Side-chain replacements in a minibinder against a methyltransferase

The target was a class I SAM-dependent methyltransferase from Verrucomicrobiae.

Target sequence: MLKNKVFICDTYHHFELPKNALASLSKALRADGEIILVDFKREEGASSDWIMNHVRAGESVFCREIESAGFEKTASYDILKDNYMVRFRKK

Starting binder sequence: LINLMSKKAIREFFKAVENDDEATIKKILEKRDKKKVKMAKKLGLESGAPFLGVYILFDDGEVAALQ

Here is the predicted structure of the unmutated complex.
Amino acid sequence: MLKNKVFICDTYHHFELPKNALASLSKALRADGEIILVDFKREEGASSDWIMNHVRAGESVFCREIESAGFEKTASYDILKDNYMVRFRKK
Amino acid sequence: LINLMSKKAIREFFKAVENDDEATIKKILEKRDKKKVKMAKKLGLESGAPFLGVYILFDDGEVAALQ
Repeated sequence: MLKNKVFICDTYHHFELPKNALASLSKALRADGEIILVDFKREEGASSDWIMNHVRAGESVFCREIESAGFEKTASYDILKDNYMVRFRKK
Repeated sequence: LINLMSKKAIREFFKAVENDDEATIKKILEKRDKKKVKMAKKLGLESGAPFLGVYILFDDGEVAALQ
């Protein structure tokens, strides 16, 4: 059964092998399928010690990883205090 | 892992995304964050406890949370 959308919430920063995970998602998603990413804002000097110690990278790095896996960013939202939300579509 | 979203909430989230309804998206995610804080406090966990979420909308309209 093909997937229409996948929502990854507070979880992407735990992926040890993001290229492998994204390749699997790309296979499971239909041709116009979407990824919705919500994860922690990460900024040195501004983010909590917990975020700096547990979240391996910020929005720009994770967006580049996803785009490198054959996705394109379609929307970005600034609607949460401590998180960002970005949508991607399978190319 | 502790899943904080019911199937109803997952369906509402994906419908709000499909409609680009930012206010509803924000409301749903803020409600999830409140549940996360409340549960972490109840369990004696620090901020950023293991409340992970991967949620799927299938082509037939069904939803699931990964375990």

Nothing was measured in a laboratory: every structure and outcome was a computed prediction.

Round 1. The binder replacements were Asp20 to Lys, Asp33 to Arg and Ile56 to Lys. The old residues had, respectively, hydrogen-bonded to target Tyr77, sat near the like-charged target Asp10 and touched target Lys3. The modelled interaction became far weaker, and the starting sequence remained the working design. Arg33 bonded to target Asn83, but neither lysine found a steady partner and the binder shifted. Losing contacts at two separate sites probably outweighed any relief of charge repulsion.

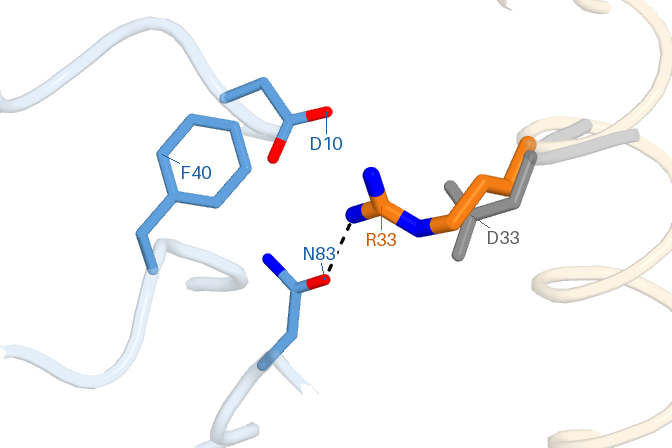
Asp33 to Arg near target Asp10, Phe40 and Asn83, with the old side chain gray, the new one orange and target residues blue. Each close-up shows one of several predicted models, with close polar atoms joined by dashes; a bond that most other predictions lack is treated as absent in the text.

Round 2. Gly48 to Met, Val54 to Ser, Phe58 to Tyr and Asp59 to Asn came together. Gly48 had grazed target Trp50, Val54 had touched target Thr11, Phe58 target Met1 and Lys3, and Asp59 target Leu2 and Arg30. The set was predicted to be harmless but brought no gain and was dropped. Ser54 made a backbone hydrogen bond with target Cys9, as did Tyr58 with target Asn4 and Lys5. This rearranged strand pairing may have offset the lost salt bridge to target Arg30.

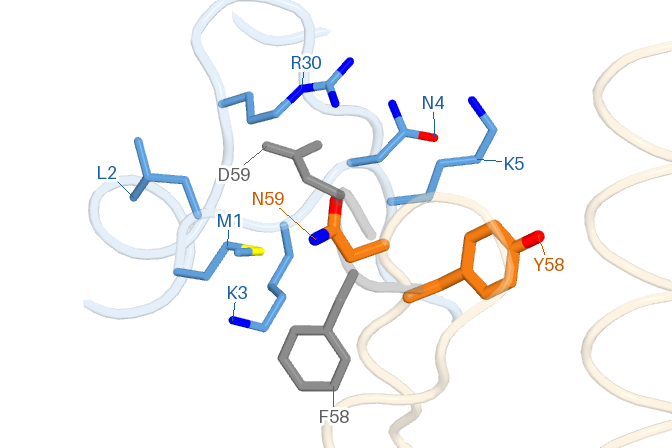
Asp59 to Asn and Phe58 to Tyr, with target Met1 through Lys5 and Arg30.

Round 3. The binder received Arg32 to Ile, Tyr55 to Ile and Asp60 to Leu. Arg32 had formed a salt bridge with target Asp10, Tyr55 had met target Phe7 through backbone bonding and packing, and Asp60 had touched target Met1. These replacements were expected to hurt greatly and were discarded. Ile32 now touched target Phe7, Ile55 moved to target Thr11 and Phe15, and Leu60 had no steady contact. The missing salt bridge and altered strand pairing were plausible causes.

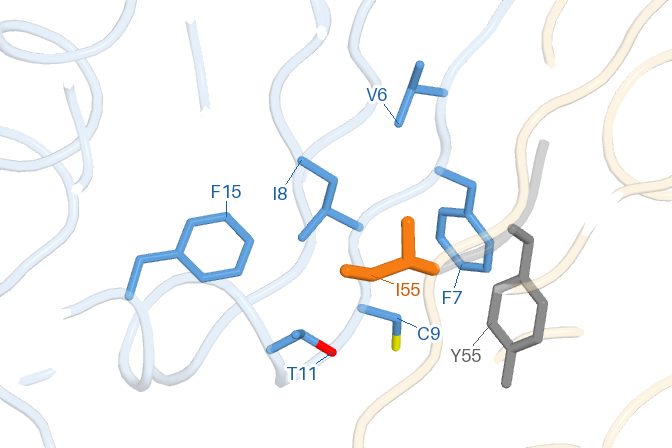
Tyr55 to Ile, with target Phe7, Thr11 and Phe15.

Round 4. This round combined Glu22 to Tyr, Leu57 to Glu and Asp59 to Glu. Glu22 had rested on target Tyr77, Leu57 had paired with the backbone of target Asn4 and Lys5, and Asp59 had engaged target Leu2 and Arg30. The modelled interaction grew stronger, and the variant became the working design. Tyr22 additionally reached target Ile79 and the Asp78 backbone, while Glu59 touched target Arg30 without the former salt bridge. Glu57 kept its backbone pairing and added a hydrogen bond to target Asn4 and a salt bridge to target Lys5. An acid probably suited these polar neighbours better than leucine, although its contribution was not isolated.

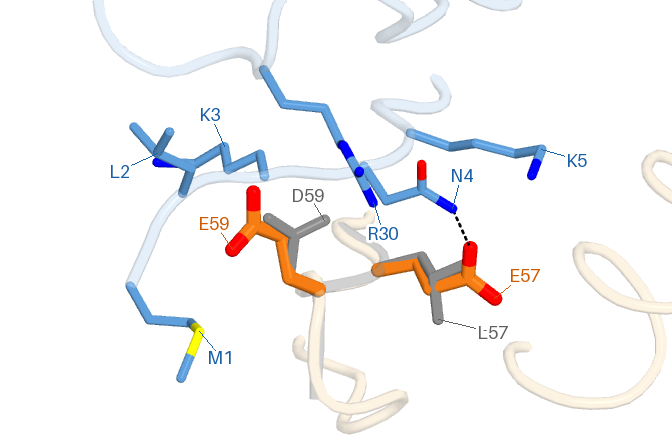
Asp59 to Glu and Leu57 to Glu, with target Leu2, Asn4, Lys5 and Arg30.

Round 5. Next came Leu29 to Pro, Asp33 to Gln, Val54 to Thr and Glu57 to Gln. Leu29 had lain against target Phe7 and Ile79, Asp33 had brushed target Leu80, Val54 had touched target Thr11, and Glu57 had bridged to target Lys5. The combination was predicted to be very harmful and was set aside. Pro29 lost target Phe7, and Gln57 offered a hydrogen bond in place of the salt bridge. Proline, lacking a backbone amide hydrogen, may also have disturbed the binder's second helix.

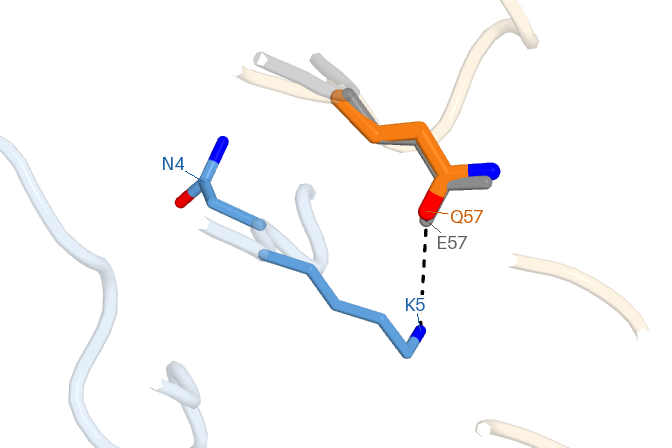
Glu57 to Gln, with target Asn4 and Lys5.

Round 6. The replacements were Glu18 to Pro, Tyr22 to Lys, Ser47 to Ala and Val54 to Ile. Glu18 had bridged to target Lys5, Tyr22 had contacted target Tyr77 through Ile79, Ser47 target Trp50, and Val54 target Thr11. Predicted to be helpful together, all four entered the working design. Ile54 reached target Phe15 as well as Thr11, Lys22 stayed against target Tyr77 and Ile79, and Pro18 and Ala47 made only glancing contact. Binder Phe13 and Phe14 gained target Met85 and Ile36, respectively, so broader hydrophobic packing may have outweighed the lost polar bonds.

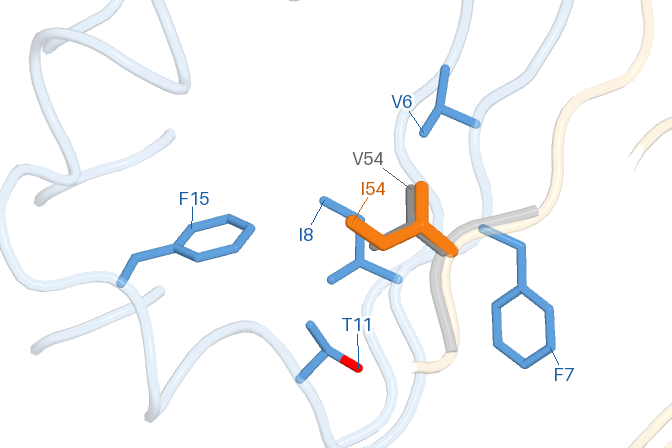
Val54 to Ile, with target Val6 through Ile8, Thr11 and Phe15.

Round 7. Phe13 to Ile was joined by Arg32 to Leu and Asp60 to Pro. Phe13 had covered target Phe7, Ile36 and Met85, Arg32 had met target Cys9 and Asp10, and Asp60 target Met1. The modelled interaction weakened sharply, so none was kept. Ile13 retained only target Phe7, Leu32 had no steady partner, and Pro60 skimmed target Leu2. Reduced hydrophobic coverage and a lost salt bridge probably both contributed.

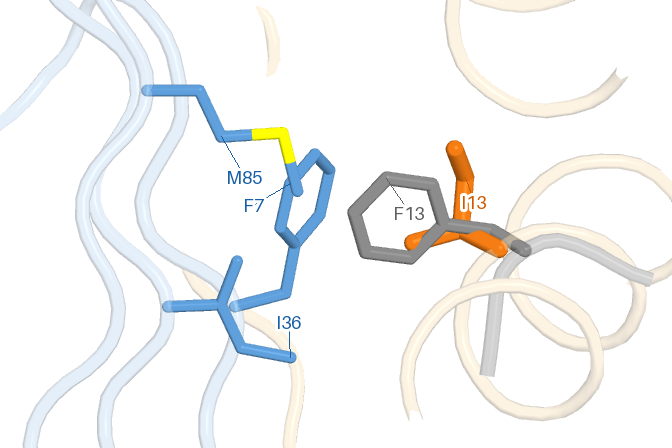
Phe13 to Ile, with target Phe7, Ile36 and Met85.

Round 8. The variant carried Ala47 to Phe, Ile54 to Tyr and Tyr55 to Glu. Ala47 had grazed target Trp50, while the two strand residues had engaged target Thr11, Phe15 and Phe7. The set was expected to hurt badly and was dropped. The binder shifted, and although Phe47 made a backbone hydrogen bond to target Trp50, neither new strand residue held a contact. A bulky ring and a charge may have fitted this largely nonpolar surface poorly.

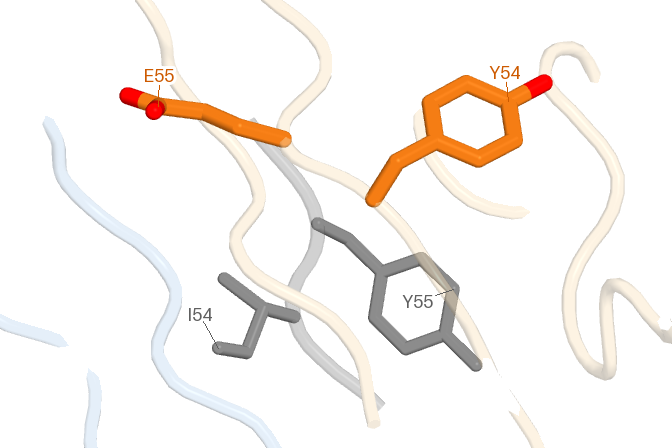
Tyr55 to Glu and Ile54 to Tyr, with the old binder laid onto the new pose and no target residue near enough to draw.

Round 9. This round brought Asp20 to Ser, Leu29 to Ile, Lys36 to Asp and Glu46 to Gly. Asp20 had bonded to target Tyr77 and Arg87, Leu29 had touched target Phe7 and Leu80, Lys36 had bridged to target Asp10, and Glu46 had brushed target Trp50. A much weaker modelled interaction left the working design unchanged. Ile29 kept both partners and Ser20 still bonded to target Tyr77, but the salt bridges to target Arg87 and Asp10 disappeared, which likely explained much of the loss.

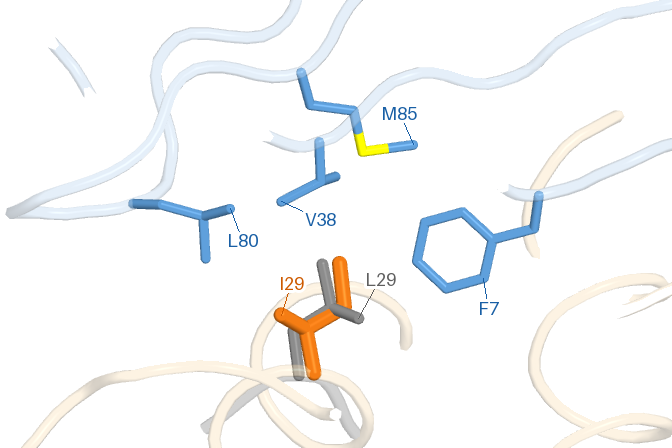
Leu29 to Ile, with target Phe7, Val38, Leu80 and Met85.

Round 10. Pro18 to Asp, Ile56 to Val and Phe58 to Asp followed. Pro18 had scarcely reached target Arg87, Ile56 had touched target Lys3, and Phe58 target Met1 and Lys3. The modelled interaction stayed about the same, and the variant was not adopted. Asp18 formed a salt bridge with target Lys5, Val56 added target Val6, and Asp58 kept only target Met1. Gains and losses may have cancelled.

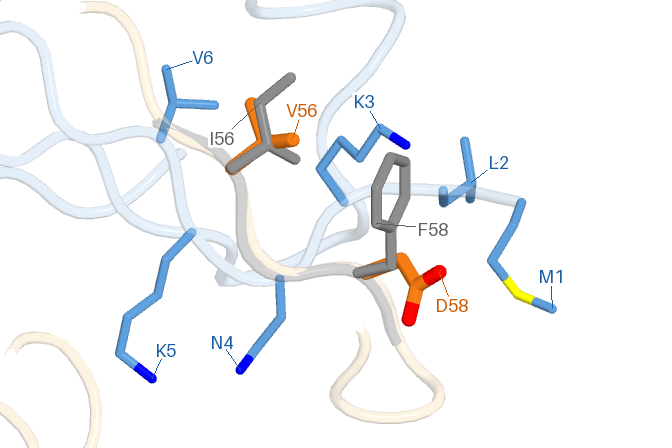
Phe58 to Asp and Ile56 to Val, with target Met1 through Val6.

Round 11. The binder took Lys26 to Arg, Leu29 to Phe and Tyr55 to Lys. Lys26 had leaned on target Ile79, while Leu29 and Tyr55 had both touched target Phe7. The combination was predicted to be severely harmful and was discarded. The binder could not be placed reliably, so contacts gave no explanation, though crowding and charge beside target Phe7 were possibilities.

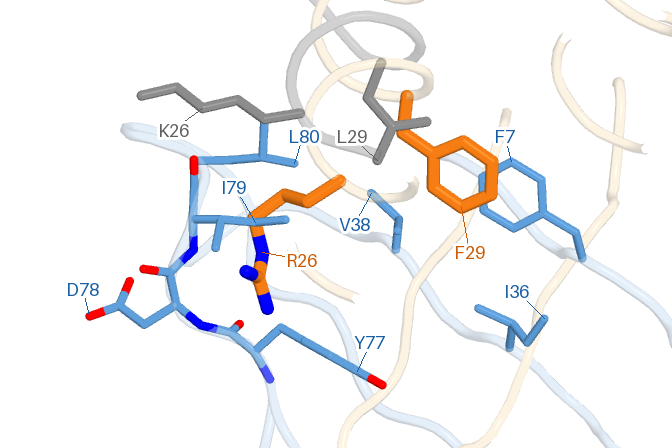
Leu29 to Phe and Lys26 to Arg, laid onto the earlier pose beside target Phe7, Ile79 and Leu80.

Round 12. Met5 to Leu, Phe13 to Tyr and Ile54 to Thr were tried together. Met5 had grazed target Phe7, Phe13 had covered target Phe7, Ile36 and Met85, and Ile54 target Thr11 and Phe15. The modelled interaction became far weaker, and the working design stood. No dependable arrangement emerged, leaving only the conjecture that new hydroxyl groups were costly against hydrophobic surfaces.

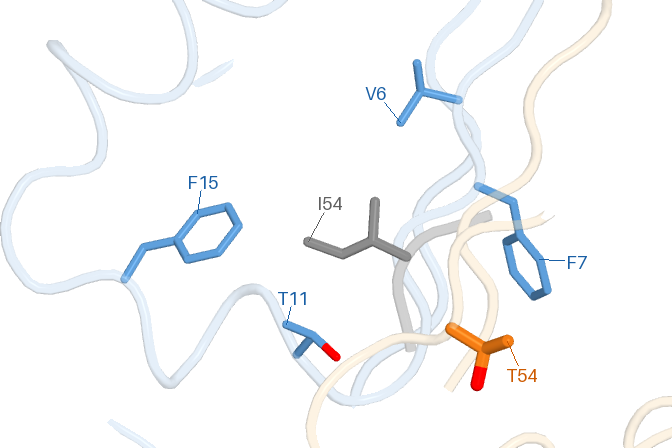
Ile54 to Thr, laid onto the earlier pose beside target Val6, Phe7, Thr11 and Phe15.

Round 13. The replacements were Phe14 to Leu, Ile54 to His, Tyr55 to Pro and Glu57 to Val. Phe14 had rested on target Lys5, Phe7 and Ile36, and the three strand residues had engaged target Asn4, Lys5, Phe7, Thr11 and Phe15. Expected to hurt greatly, they were not retained. In a shifted pose, His54 paired with target Cys9 and Val57 with target Phe7, while Leu14 and Pro55 made only marginal contact. Proline probably disrupted the original strand pairing, compounding the loss of aromatic packing.

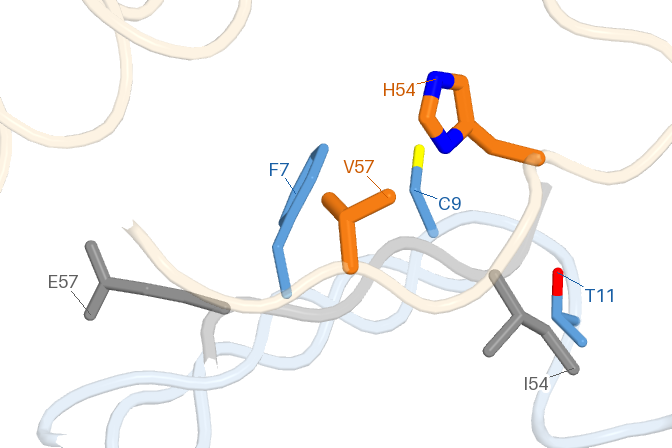
Glu57 to Val and Ile54 to His near target Phe7, Cys9 and Thr11, with the old binder laid onto the new pose.

Round 14. Lys22 to Val came with Lys36 to Asn, Phe58 to Trp and Asp60 to Leu. Lys22 had touched target Tyr77 and Ile79, Lys36 had bridged to target Asp10, and Phe58 and Asp60 had shared target Met1. The set was predicted to be harmful and was dropped. Trp58 preserved the old contacts, but Val22 lost target Ile79, and Asn36 and Leu60 had no steady partners. Removing a positive charge near target Asp10 was one likely cost.

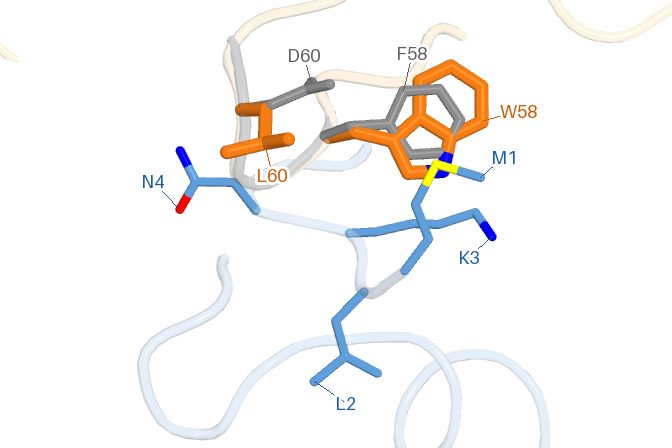
Phe58 to Trp and Asp60 to Leu, with target Met1 through Asn4.

Round 15. This variant combined Phe14 to Trp, Asp20 to Leu, Phe51 to His and Asp60 to Met. Phe14 had contacted target Lys5, Phe7 and Ile36, Asp20 target Tyr77 and Arg87, and Asp60 target Met1; Phe51 had skimmed target Asp10 and Thr11. The modelled interaction weakened greatly, and nothing was carried forward. With the binder's placement uncertain, the cause was unresolved, although leucine could not have reproduced the polar bonds of Asp20.

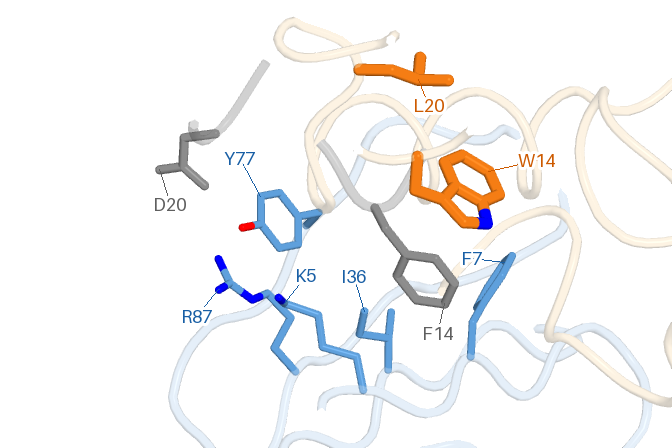
Asp20 to Leu and Phe14 to Trp, laid onto the earlier pose beside target Lys5, Phe7, Ile36, Tyr77 and Arg87.

Round 16. The binder received Phe14 to Arg, Phe51 to Met and Ile54 to Ala. Phe14 had lain on target Lys5, Phe7 and Ile36 and Ile54 on target Thr11 and Phe15, whereas Phe51 had made little contact. The changes were predicted to be very harmful and were set aside. No reliable complex was available to interpret, but the loss of hydrophobic bulk was a plausible cause.

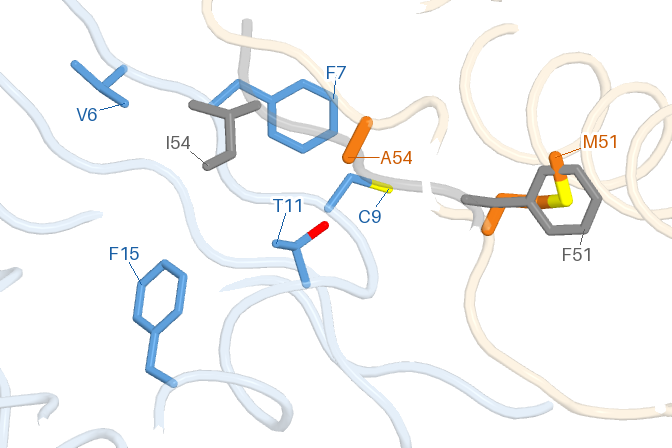
Ile54 to Ala and Phe51 to Met, laid onto the earlier pose beside target Phe7, Cys9, Thr11 and Phe15.

Round 17. Ile25 to Lys accompanied Phe58 to Tyr and Glu59 to Asp. Ile25 had sat against target Ile79 and Met85, Phe58 against target Met1 and Lys3, and Glu59 against target Leu2 and Arg30. The set was expected to hurt badly and was discarded. Tyr58 kept its partners and Asp59 bridged to target Arg30, but Lys25 lost target Ile79, and binder Phe14 lost target Ile36. A charge on the hydrophobic patch seemed the likeliest cause, since Tyr58 had appeared in a harmless set and Asp59 in the starting binder.

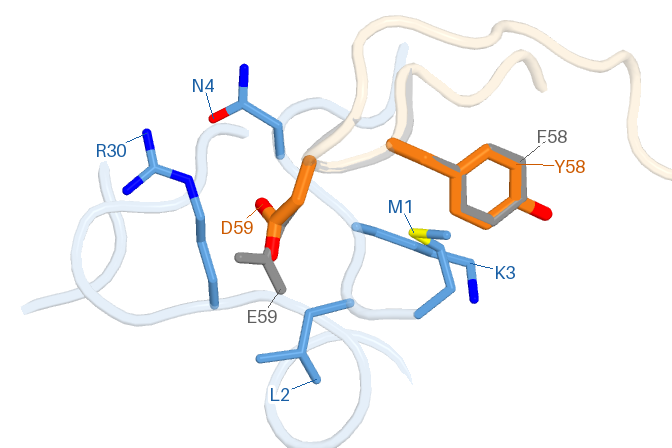
Glu59 to Asp and Phe58 to Tyr, with target Met1 through Asn4 and Arg30.

The best predicted design was the working design from round 6. Relative to the start, it carried Glu18 to Pro, Glu22 to Lys, Ser47 to Ala, Val54 to Ile, Leu57 to Glu and Asp59 to Glu.

Final binder sequence: LINLMSKKAIREFFKAVPNDDKATIKKILEKRDKKKVKMAKKLGLEAGAPFLGIYIEFEDGEVAALQ

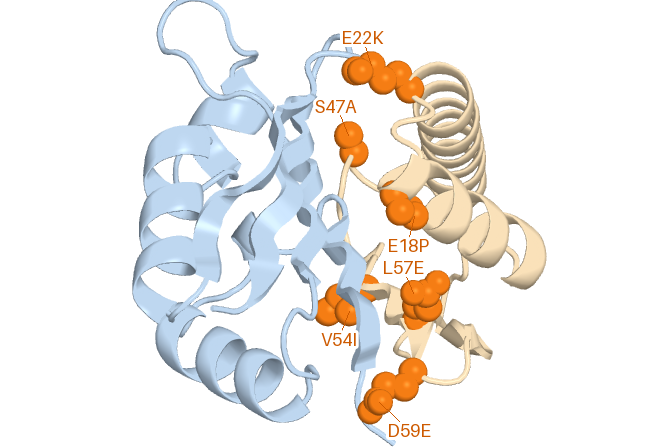
The whole final complex, with the target pale blue, the binder pale orange and side chains differing from the start as orange spheres.

Because replacements always came in groups, the preferences of single positions remained inferences. The predictions favored hydrophobic helix residues over target Phe7, Ile36, Ile79, Leu80 and Met85, supplied by binder Phe13, Phe14, Ile25 and Leu29. Around that patch they favored complementary charges: binder Asp20 for target Arg87, and binder Arg32 and Lys36 for target Asp10.

They also favored backbone pairing between binder residues 53 to 59 and the target stretch from Leu2 to Cys9, with Ile54 reaching target Phe15, Tyr55 against target Phe7 and Glu57 beside target Lys5. Binder positions 18, 56 and 58 appeared more forgiving, and serine at 54 was tolerated in one set with rearranged pairing. The predictions argued against resizing Phe13 or Phe14, putting charge on the hydrophobic patch, placing proline at 29 or 55, and removing the salt bridges to target Asp10 and Arg87.